# Swapping residues in a minibinder against an RNA polymerase sigma-70 region 2 domain-containing protein

The target was an RNA polymerase sigma-70 region 2 domain-containing protein from Lachnospiraceae.

Target sequence: MEDQKIIALYFQRAETAITESKNKYSRLLLSISYGILKIMADAEECENDTYLKTWNAIPPKQPENLQAFLSKIVRNLSLDRYDSLHAEKRGGGEVPVVLEELSEVLPDKGAIPGESN

Starting minibinder: SEEKERVREEMRELSEMLDEKMDRLIERRAEVMDGDGEDSEEELEELDEEFILASRIQYYLEALDGLVGEMDPEDLRRARRLARFIRDYLDSQ

Modelled complex:
């Protein structure tokens, strides 16, 4: 189903909007969430919460790109859950921690593909 | 300070480049899903891995954006070095 038709279903308050969103985007959203959380049960929860948040946001929001809209929601939910599971809060005095974590995700160490350097 | 403002501007520029990259990955993913079916599973996995990496980088850039005011000169230097690595990563795509 085309994204604009799915968005129209959200505006019509038709519950099939969620079904069609899941049919089209479930694999992507689970991949994003599982990549962050590494726990399928938690990823499935974040996916389901994504559809509920979308249901409450559309209307009045009218995303130009539904896939990007859903992906951003699941990413933020997954990161929020990740932070909760690790019990650490980011804030004042944590700059070195965030810099180190960013450095660890960059593809510059370990099994880097031969194309770098 | 001027150094802090330059770090914020560089982080904002990188965040825009990451948004553009993620948009391209999403568009490509839709094309692969429409085209092939079973043989596209490996390409979808590669696209999703690239999207996840970009998403994690942007998450930390957003966290740092809220913390720039707390950076001392050593933190600013480290942040700028990481920004160069991110730019090189994005340019190699």
């Amino acid at each position: 189903m085309e994204d604009q038709k799915i968005i129209a279903l959200y505006f019509q308050r038709a519950e099939t909007a969620i079904t069609e969103s899941k049919n089209k985007y479930s694999r992507l959203l689970l991949s994003i969430s599982y990549g962050i959380l590494k726990i399928m049960a938690d990823a499935e929860e974040c996916e389901n919460d994504t559809y509920l948040k979308t249901w409450n946001a559309i209307p009045p929001k009218q995303p130009e790109n539904l896939q990007a809209f859903l992906s951003k929601i699941v990413r933020n939910l997954s990161l929020d859950r990740y932070d909760s599971l690790h019990a650490e809060k980011r804030g004042g005095g944590e700059v070195p921690v965030v810099l180190e974590e960013l450095s660890e995700v960059l593809p510059d160490k370990g099994a880097i593909p031969g194309e770098s350097n | 300070s001027e150094e802090k403002e330059r770090v914020r501007e560089e982080m904002r520029e990188l965040s825009e480049m990451l948004d553009e990259k993620m948009d391209r990955l999403i568009e490509r993913r839709a094309e692969v899903m429409d085209g092939d079916g079973e043989d596209s599973e490996e390409e979808l996995e590669e696209l999703d891995e690239e999207f996840i990496l970009a998403s994690r980088i942007q998450y930390y850039l957003e966290a740092l954006d809220g913390l720039v005011g707390e950076m001392d000169p050593e933190d600013l230097r480290r942040a700028r070095r990481l920004a160069r690595f991110i730019r090189d990563y994005l340019d190699s795509q």

Every structure and outcome here was predicted, and none rests on a binding measurement.

## Round 1: R to L at position 78

Swapping R to L at position 78, in the binder's third helix, was computed to be unfavorable. The arginine had rested against the target's L99, formed a salt bridge with E100 and hydrogen-bonded to S103. With leucine, the binder could not be placed reliably. Leucine can offer nonpolar contact but neither polar interaction, which probably explained the decline. The starting design remained the template, the best design so far and the base for the next swap.

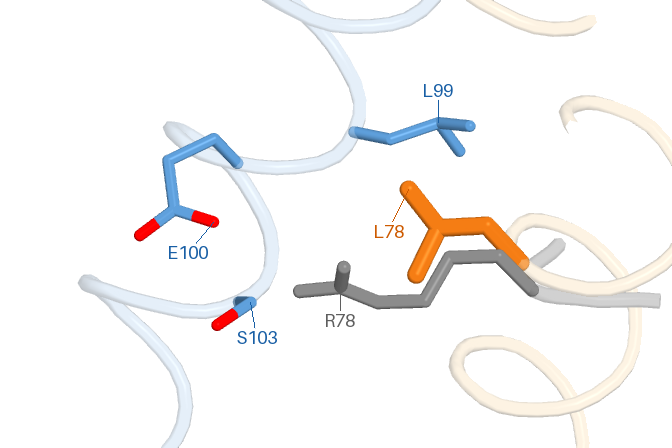
R to L at position 78, laid onto the earlier pose near target L99, E100 and S103, with the old side chain gray, the new one orange and the target's residues blue. Dashes in these pictures mark polar contacts in a single prediction; the text follows the consensus of the predictions, so the two can differ.

## Round 2: L to K at position 53

With L to K at position 53, in the second helix, the design scored about level with the template. Leucine had leaned on the target's P107, whereas lysine only grazed V105 and P107. Hydrogen bonds from binder I26 to target Q67 and from binder Y59 to target D83 also disappeared. The proline contact seemed to count for little, and the template stayed as it was.

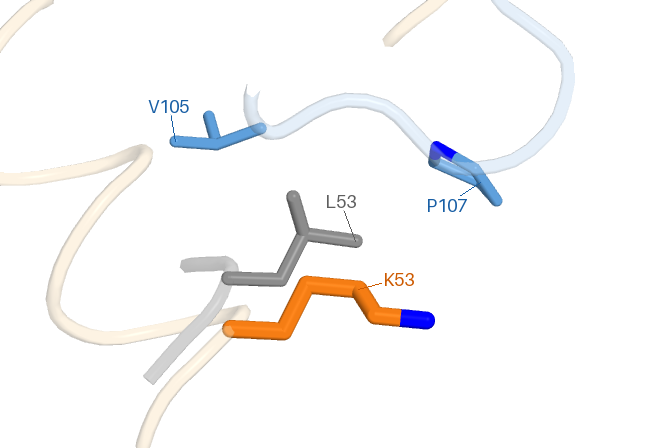
L to K at position 53, beside target V105 and P107.

## Round 3: L to T at position 67

Changing L to T at position 67 gave a poorer predicted binder. This second-helix leucine had sat against the target's V95, and the threonine variant found no dependable binding arrangement. Threonine is shorter, more polar and less comfortable in a helix, so it may have covered the valine poorly. Leucine was retained.

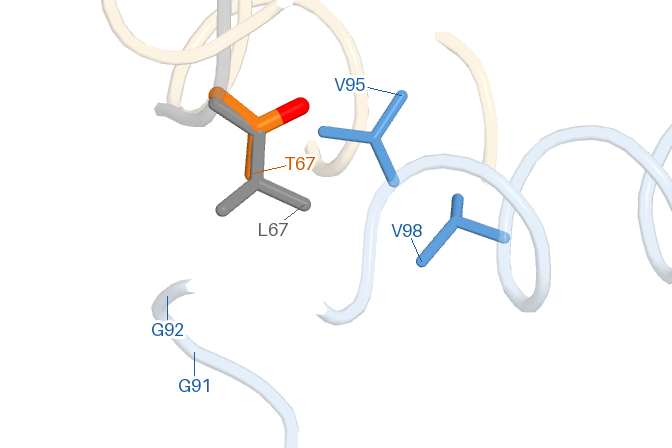
L to T at position 67, laid onto the earlier pose near target G91, G92, V95 and V98.

## Round 4: D to N at position 75

The calculation disfavored D to N at position 75, in the third helix. Aspartate had touched the target's V95 and L99, while the asparagine variant's placement was uncertain. The swap preserved size and removed a negative charge, but those nonpolar neighbors did not explain why charge should matter. It was not carried forward.

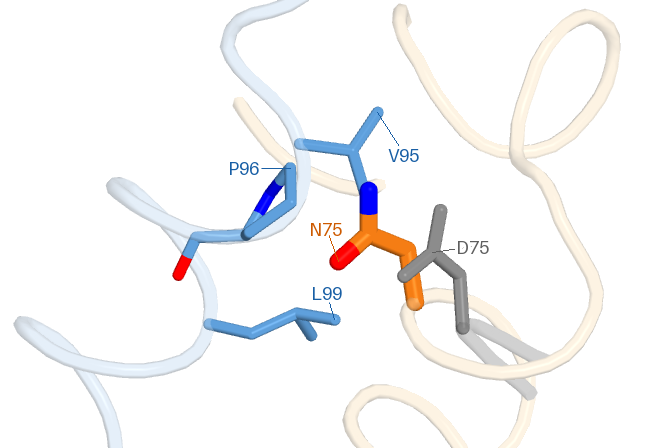
D to N at position 75, laid onto the earlier pose near target V95, P96 and L99.

## Round 5: A to L at position 79

A swap of A to L at position 79 left predicted binding essentially unchanged. In the third helix, alanine had hardly reached the target's L99, and leucine closed the gap. However, binder Y60 lost touch with target V98, and the backbone hydrogen bond between binder I26 and target Q67 went missing. Gains and losses may have canceled, and the template kept its alanine.

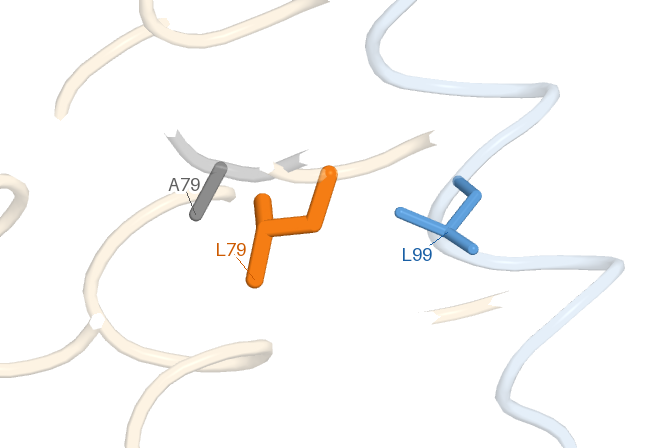
A to L at position 79, next to target L99.

## Round 6: D to E at position 75

The calculation was indifferent to D to E at position 75. Glutamate lay against the target's V95 and L99, just as aspartate had. Together with the asparagine result, this suggested that the negative charge mattered more than the exact length, although no charged partner on the target accounted for it. Aspartate stayed.

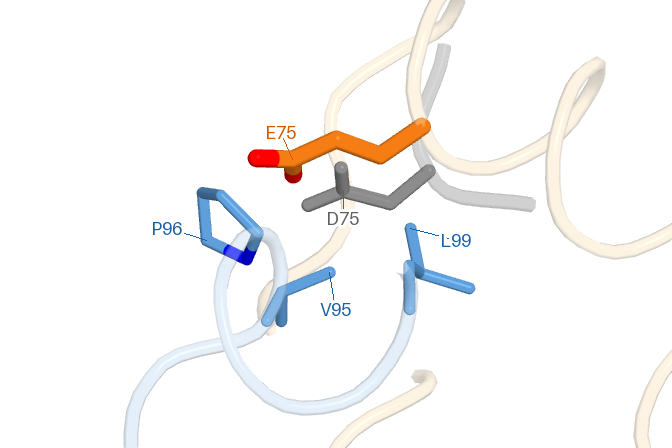
D to E at position 75, with target V95, P96 and L99.

## Round 7: F to Q at position 51 and Y to R at position 60

Two second-helix swaps, F to Q at position 51 and Y to R at position 60, together scored far above the template. F51 had contacted the target's I32, whereas Q51 lay against R75. Y60 had spread over the target's V98, E101, L102 and V105. R60 kept contact with E101 and L102 and added a salt bridge to E101. Arginine suits such a mixed surface, with a hydrocarbon stem for the leucine and a positive tip for the glutamate.

The binder's first helix changed partners too. Its D19 and D23 formed salt bridges with target R75, and its I26 traded target Q67 for R75. In the second helix, I52 left target G35. Better charge pairing plausibly contributed, but neither swap was tested alone. Both entered the new template.

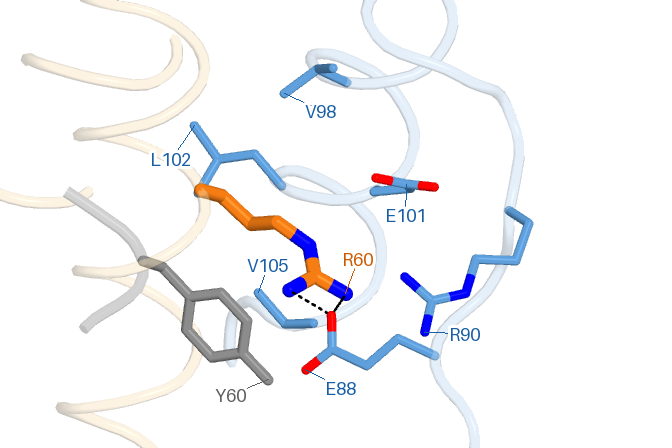
Y to R at position 60, among target residues including V98, E101, L102 and V105.

## Round 8: L to K at position 82

Swapping L to K at position 82 was computed to be roughly neutral. This third-helix leucine had nestled among the target's L102, S103, I112 and E115, while lysine hydrogen-bonded to S103. Binder R81 picked up target E115, and binder R60, L67 and D75 each lost some packing. The new contacts may have offset the lost ones. The template was unchanged.

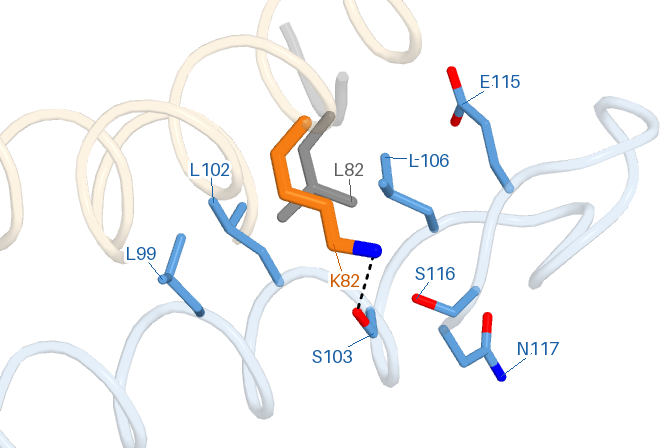
L to K at position 82, near target L99, L102, S103, L106 and E115.

## Round 9: Y to N at position 59

The calculation favored Y to N at position 59, in the second helix. In the template, the tyrosine no longer had a consistent partner on the target. Asparagine hydrogen-bonded to the target's D83, and a compact amide may have fitted beside that acid more easily than a large ring.

Elsewhere, binder M22 gained a backbone hydrogen bond to target R75. Binder R29 left target L28, and salt bridges from binder D19 to target R75 and binder D48 to target K38 were lost. N59 joined the template.

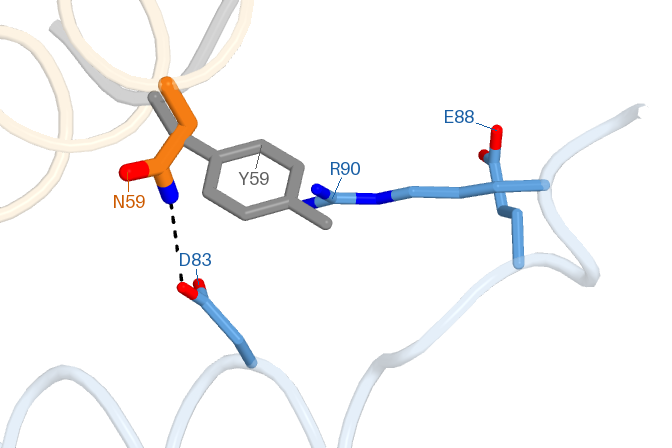
Y to N at position 59, with target D83, E88 and R90.

## Round 10: R to N at position 29 and M to Y at position 71

Combining R to N at position 29 with M to Y at position 71 produced a much poorer predicted binder. R29, in the first helix, had hydrogen-bonded to the target's S31, including its backbone, and pressed against S31 and I32. M71, in a loop, had touched target V95. The variant had no trustworthy docked structure. Asparagine may have been too short, or tyrosine too bulky, but their effects could not be separated. Both were dropped.

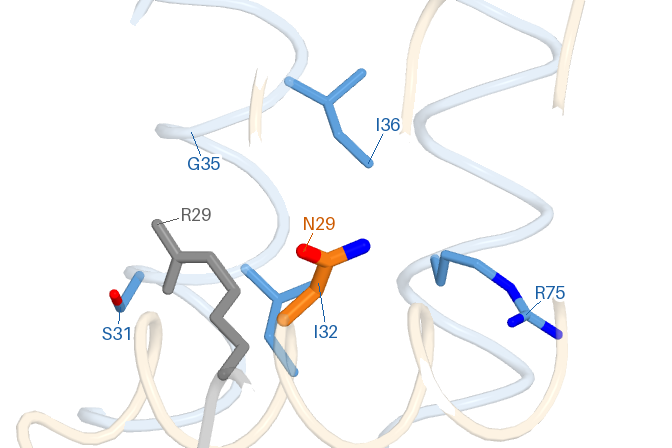
R to N at position 29, laid onto the earlier pose near target S31, I32, G35, I36 and R75.

## Round 11: E to Q at position 43

The design with E to Q at position 43 scored below the template. Neither side chain at this second-helix position held a lasting contact with the target. Binder R29 even regained target L28, and binder D48 recovered its salt bridge with target K38. The contacts therefore did not explain the outcome. Glutamate was kept.

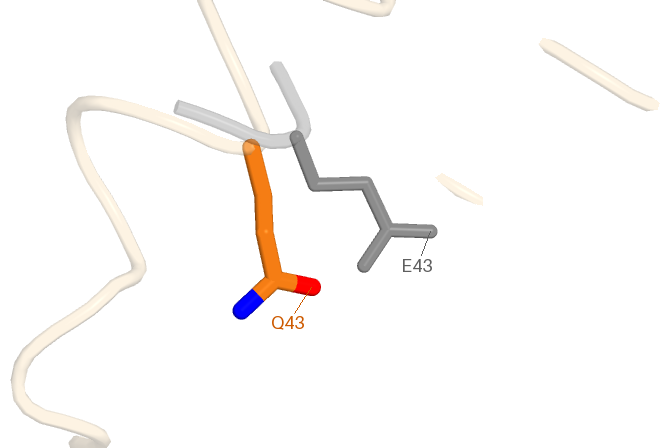
E to Q at position 43, with no target residue close enough to be drawn.

## Round 12: R to A at position 29 and R to E at position 81

The pairing of R to A at position 29 and R to E at position 81 was computed to be strongly unfavorable. Alanine held none of R29's contacts with the target's S31 and I32. In the third helix, R81 had only brushed target P113 and G114, and glutamate found no regular partner. Binder R78 also lost its salt bridge with target E100.

Both pairs that removed R29 fared badly, which pointed to its importance without proving it. A new negative charge near the target's acidic stretch could also have hurt. The template kept both arginines.

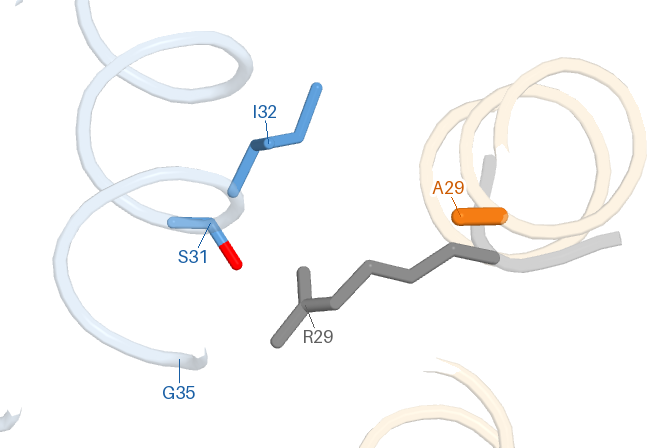
R to A at position 29, facing target S31, I32 and G35.

## Round 13: L to A at position 53 and L to M at position 67

Swapping L to A at position 53 and L to M at position 67 gave a comparable predicted binder. Alanine gave up the contact with target P107, echoing the tolerance seen with lysine. Methionine preserved leucine's contacts with target V95 and V98 and also reached G93 and E94. Binder D19 gained salt bridges with target K72 and R75, and binder L64 met target L102.

Unlike threonine, methionine is long and nonpolar, which appeared to be what position 67 needed, though the two swaps could have masked each other. Neither was adopted.

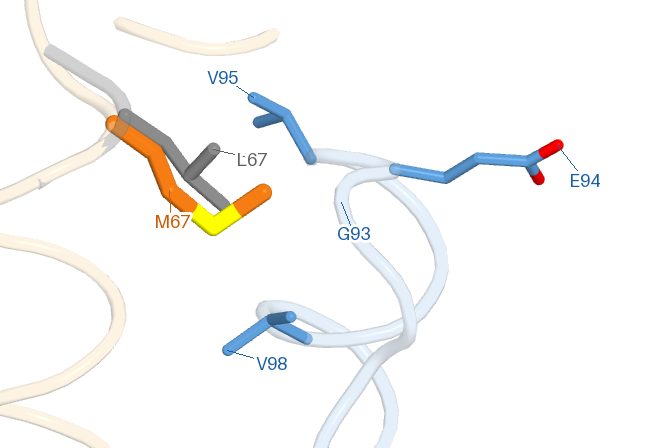
L to M at position 67, alongside target G93, E94, V95 and V98.

## Round 14: I to M at position 52 and S to I at position 55

Made together, I to M at position 52 and S to I at position 55 were disfavored by the calculation. Both sat in the second helix. Methionine touched the target's I36 and Y82, as isoleucine had. At position 55, isoleucine kept serine's contact with target L79 and added I36.

Binder R29, D48 and F85 gained contacts with target L28, K38 and P107, respectively, but binder M22 and Q51 lost their hold on target R75. The added bulk may have crowded the area around that arginine, although neither swap could be singled out. The template stood.

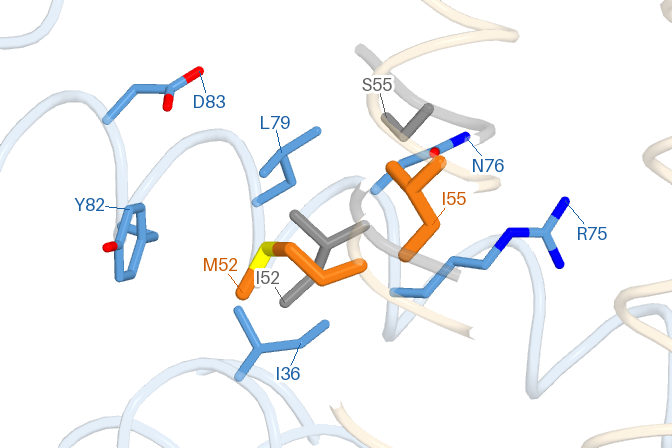
I to M at position 52 and S to I at position 55, near target I36, R75, N76, L79 and Y82.

## Round 15: I to Y at position 26 and L to K at position 61

With I to Y at position 26 and L to K at position 61, the design scored far below the template. I26, in the first helix, had fitted against the target's I32 and R75, while L61, in the second, had only skimmed L102. No convincing complex emerged for the variant. The ring may have been too large for its space, or the lysine may have disturbed the binder's own packing. Both swaps were discarded.

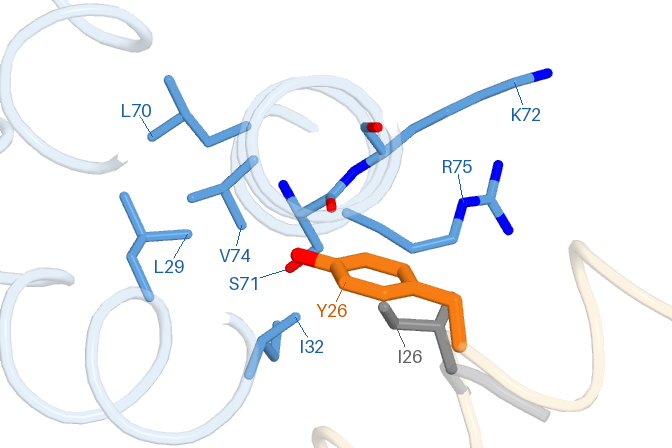
I to Y at position 26, laid onto the earlier pose near target I32, S71, K72, V74 and R75.

## Round 16: A to L at position 30

Changing A to L at position 30, in the first helix, made a better predicted binder. Both side chains touched the target's L28, but leucine offered more nonpolar surface, a likely source of the gain. Binder I26 also picked up target L28 and Q67, and binder D19 formed a salt bridge with target K72. Meanwhile, binder D23 lost its bridges to target K72 and R75, and binder M22 lost its backbone hydrogen bond to R75. L30 was carried forward.

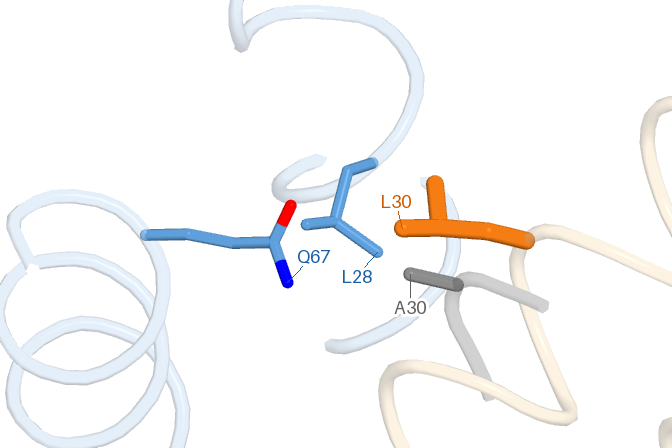
A to L at position 30, beside target L28 and Q67.

## The resulting design

The best design overall carried L30, Q51, N59 and R60. It was a far better predicted binder than the start, and its interface was modelled with confidence.

Final sequence: SEEKERVREEMRELSEMLDEKMDRLIERRLEVMDGDGEDSEEELEELDEEQILASRIQNRLEALDGLVGEMDPEDLRRARRLARFIRDYLDSQ

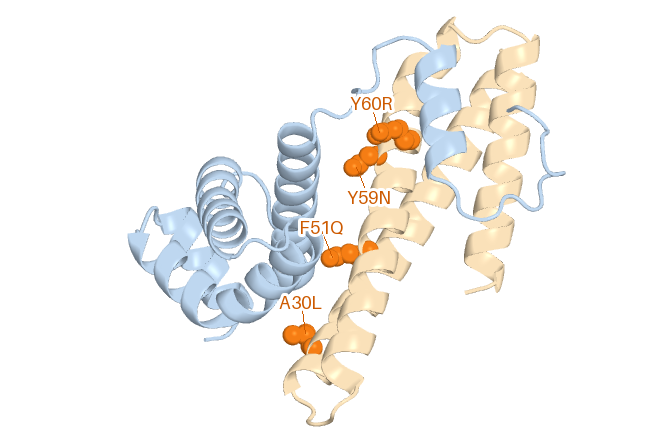
The whole final complex, with the target pale blue, the binder pale orange and the side chains that differ from the start as orange spheres.

## What this target wants from a binder

Along the target's stretch from V95 to P107, the predictions favored nonpolar coverage edged with positive charge. Binder L64, L67, M71, L82 and I86 supplied much of the coverage, while R60 and R78 paired with target E101 and E100. Position 67 appeared to need a long nonpolar side chain and position 75 an acidic one. Positions 53, 79 and 82 tolerated the alternatives tried.

Around the target's L28, S31 and I32, the predictions favored aliphatic residues at binder positions 26 and 30 and a long hydrogen-bond donor at 29. Near target R75, the best design used polar Q51 and small S55. Asparagine was preferred to tyrosine at 59, although its hydrogen bond was not among the final contacts, where binder R56 paired with target D83. The evidence for positions 26, 29, 51, 55 and 60 came only from paired swaps.

The calculations argued against replacing R78 with leucine, putting threonine at 67 or neutralizing D75 or E43. More tentatively, they warned against shortening R29 or adding bulk at 26 and 55. Extra contacts alone did not reliably improve predicted binding.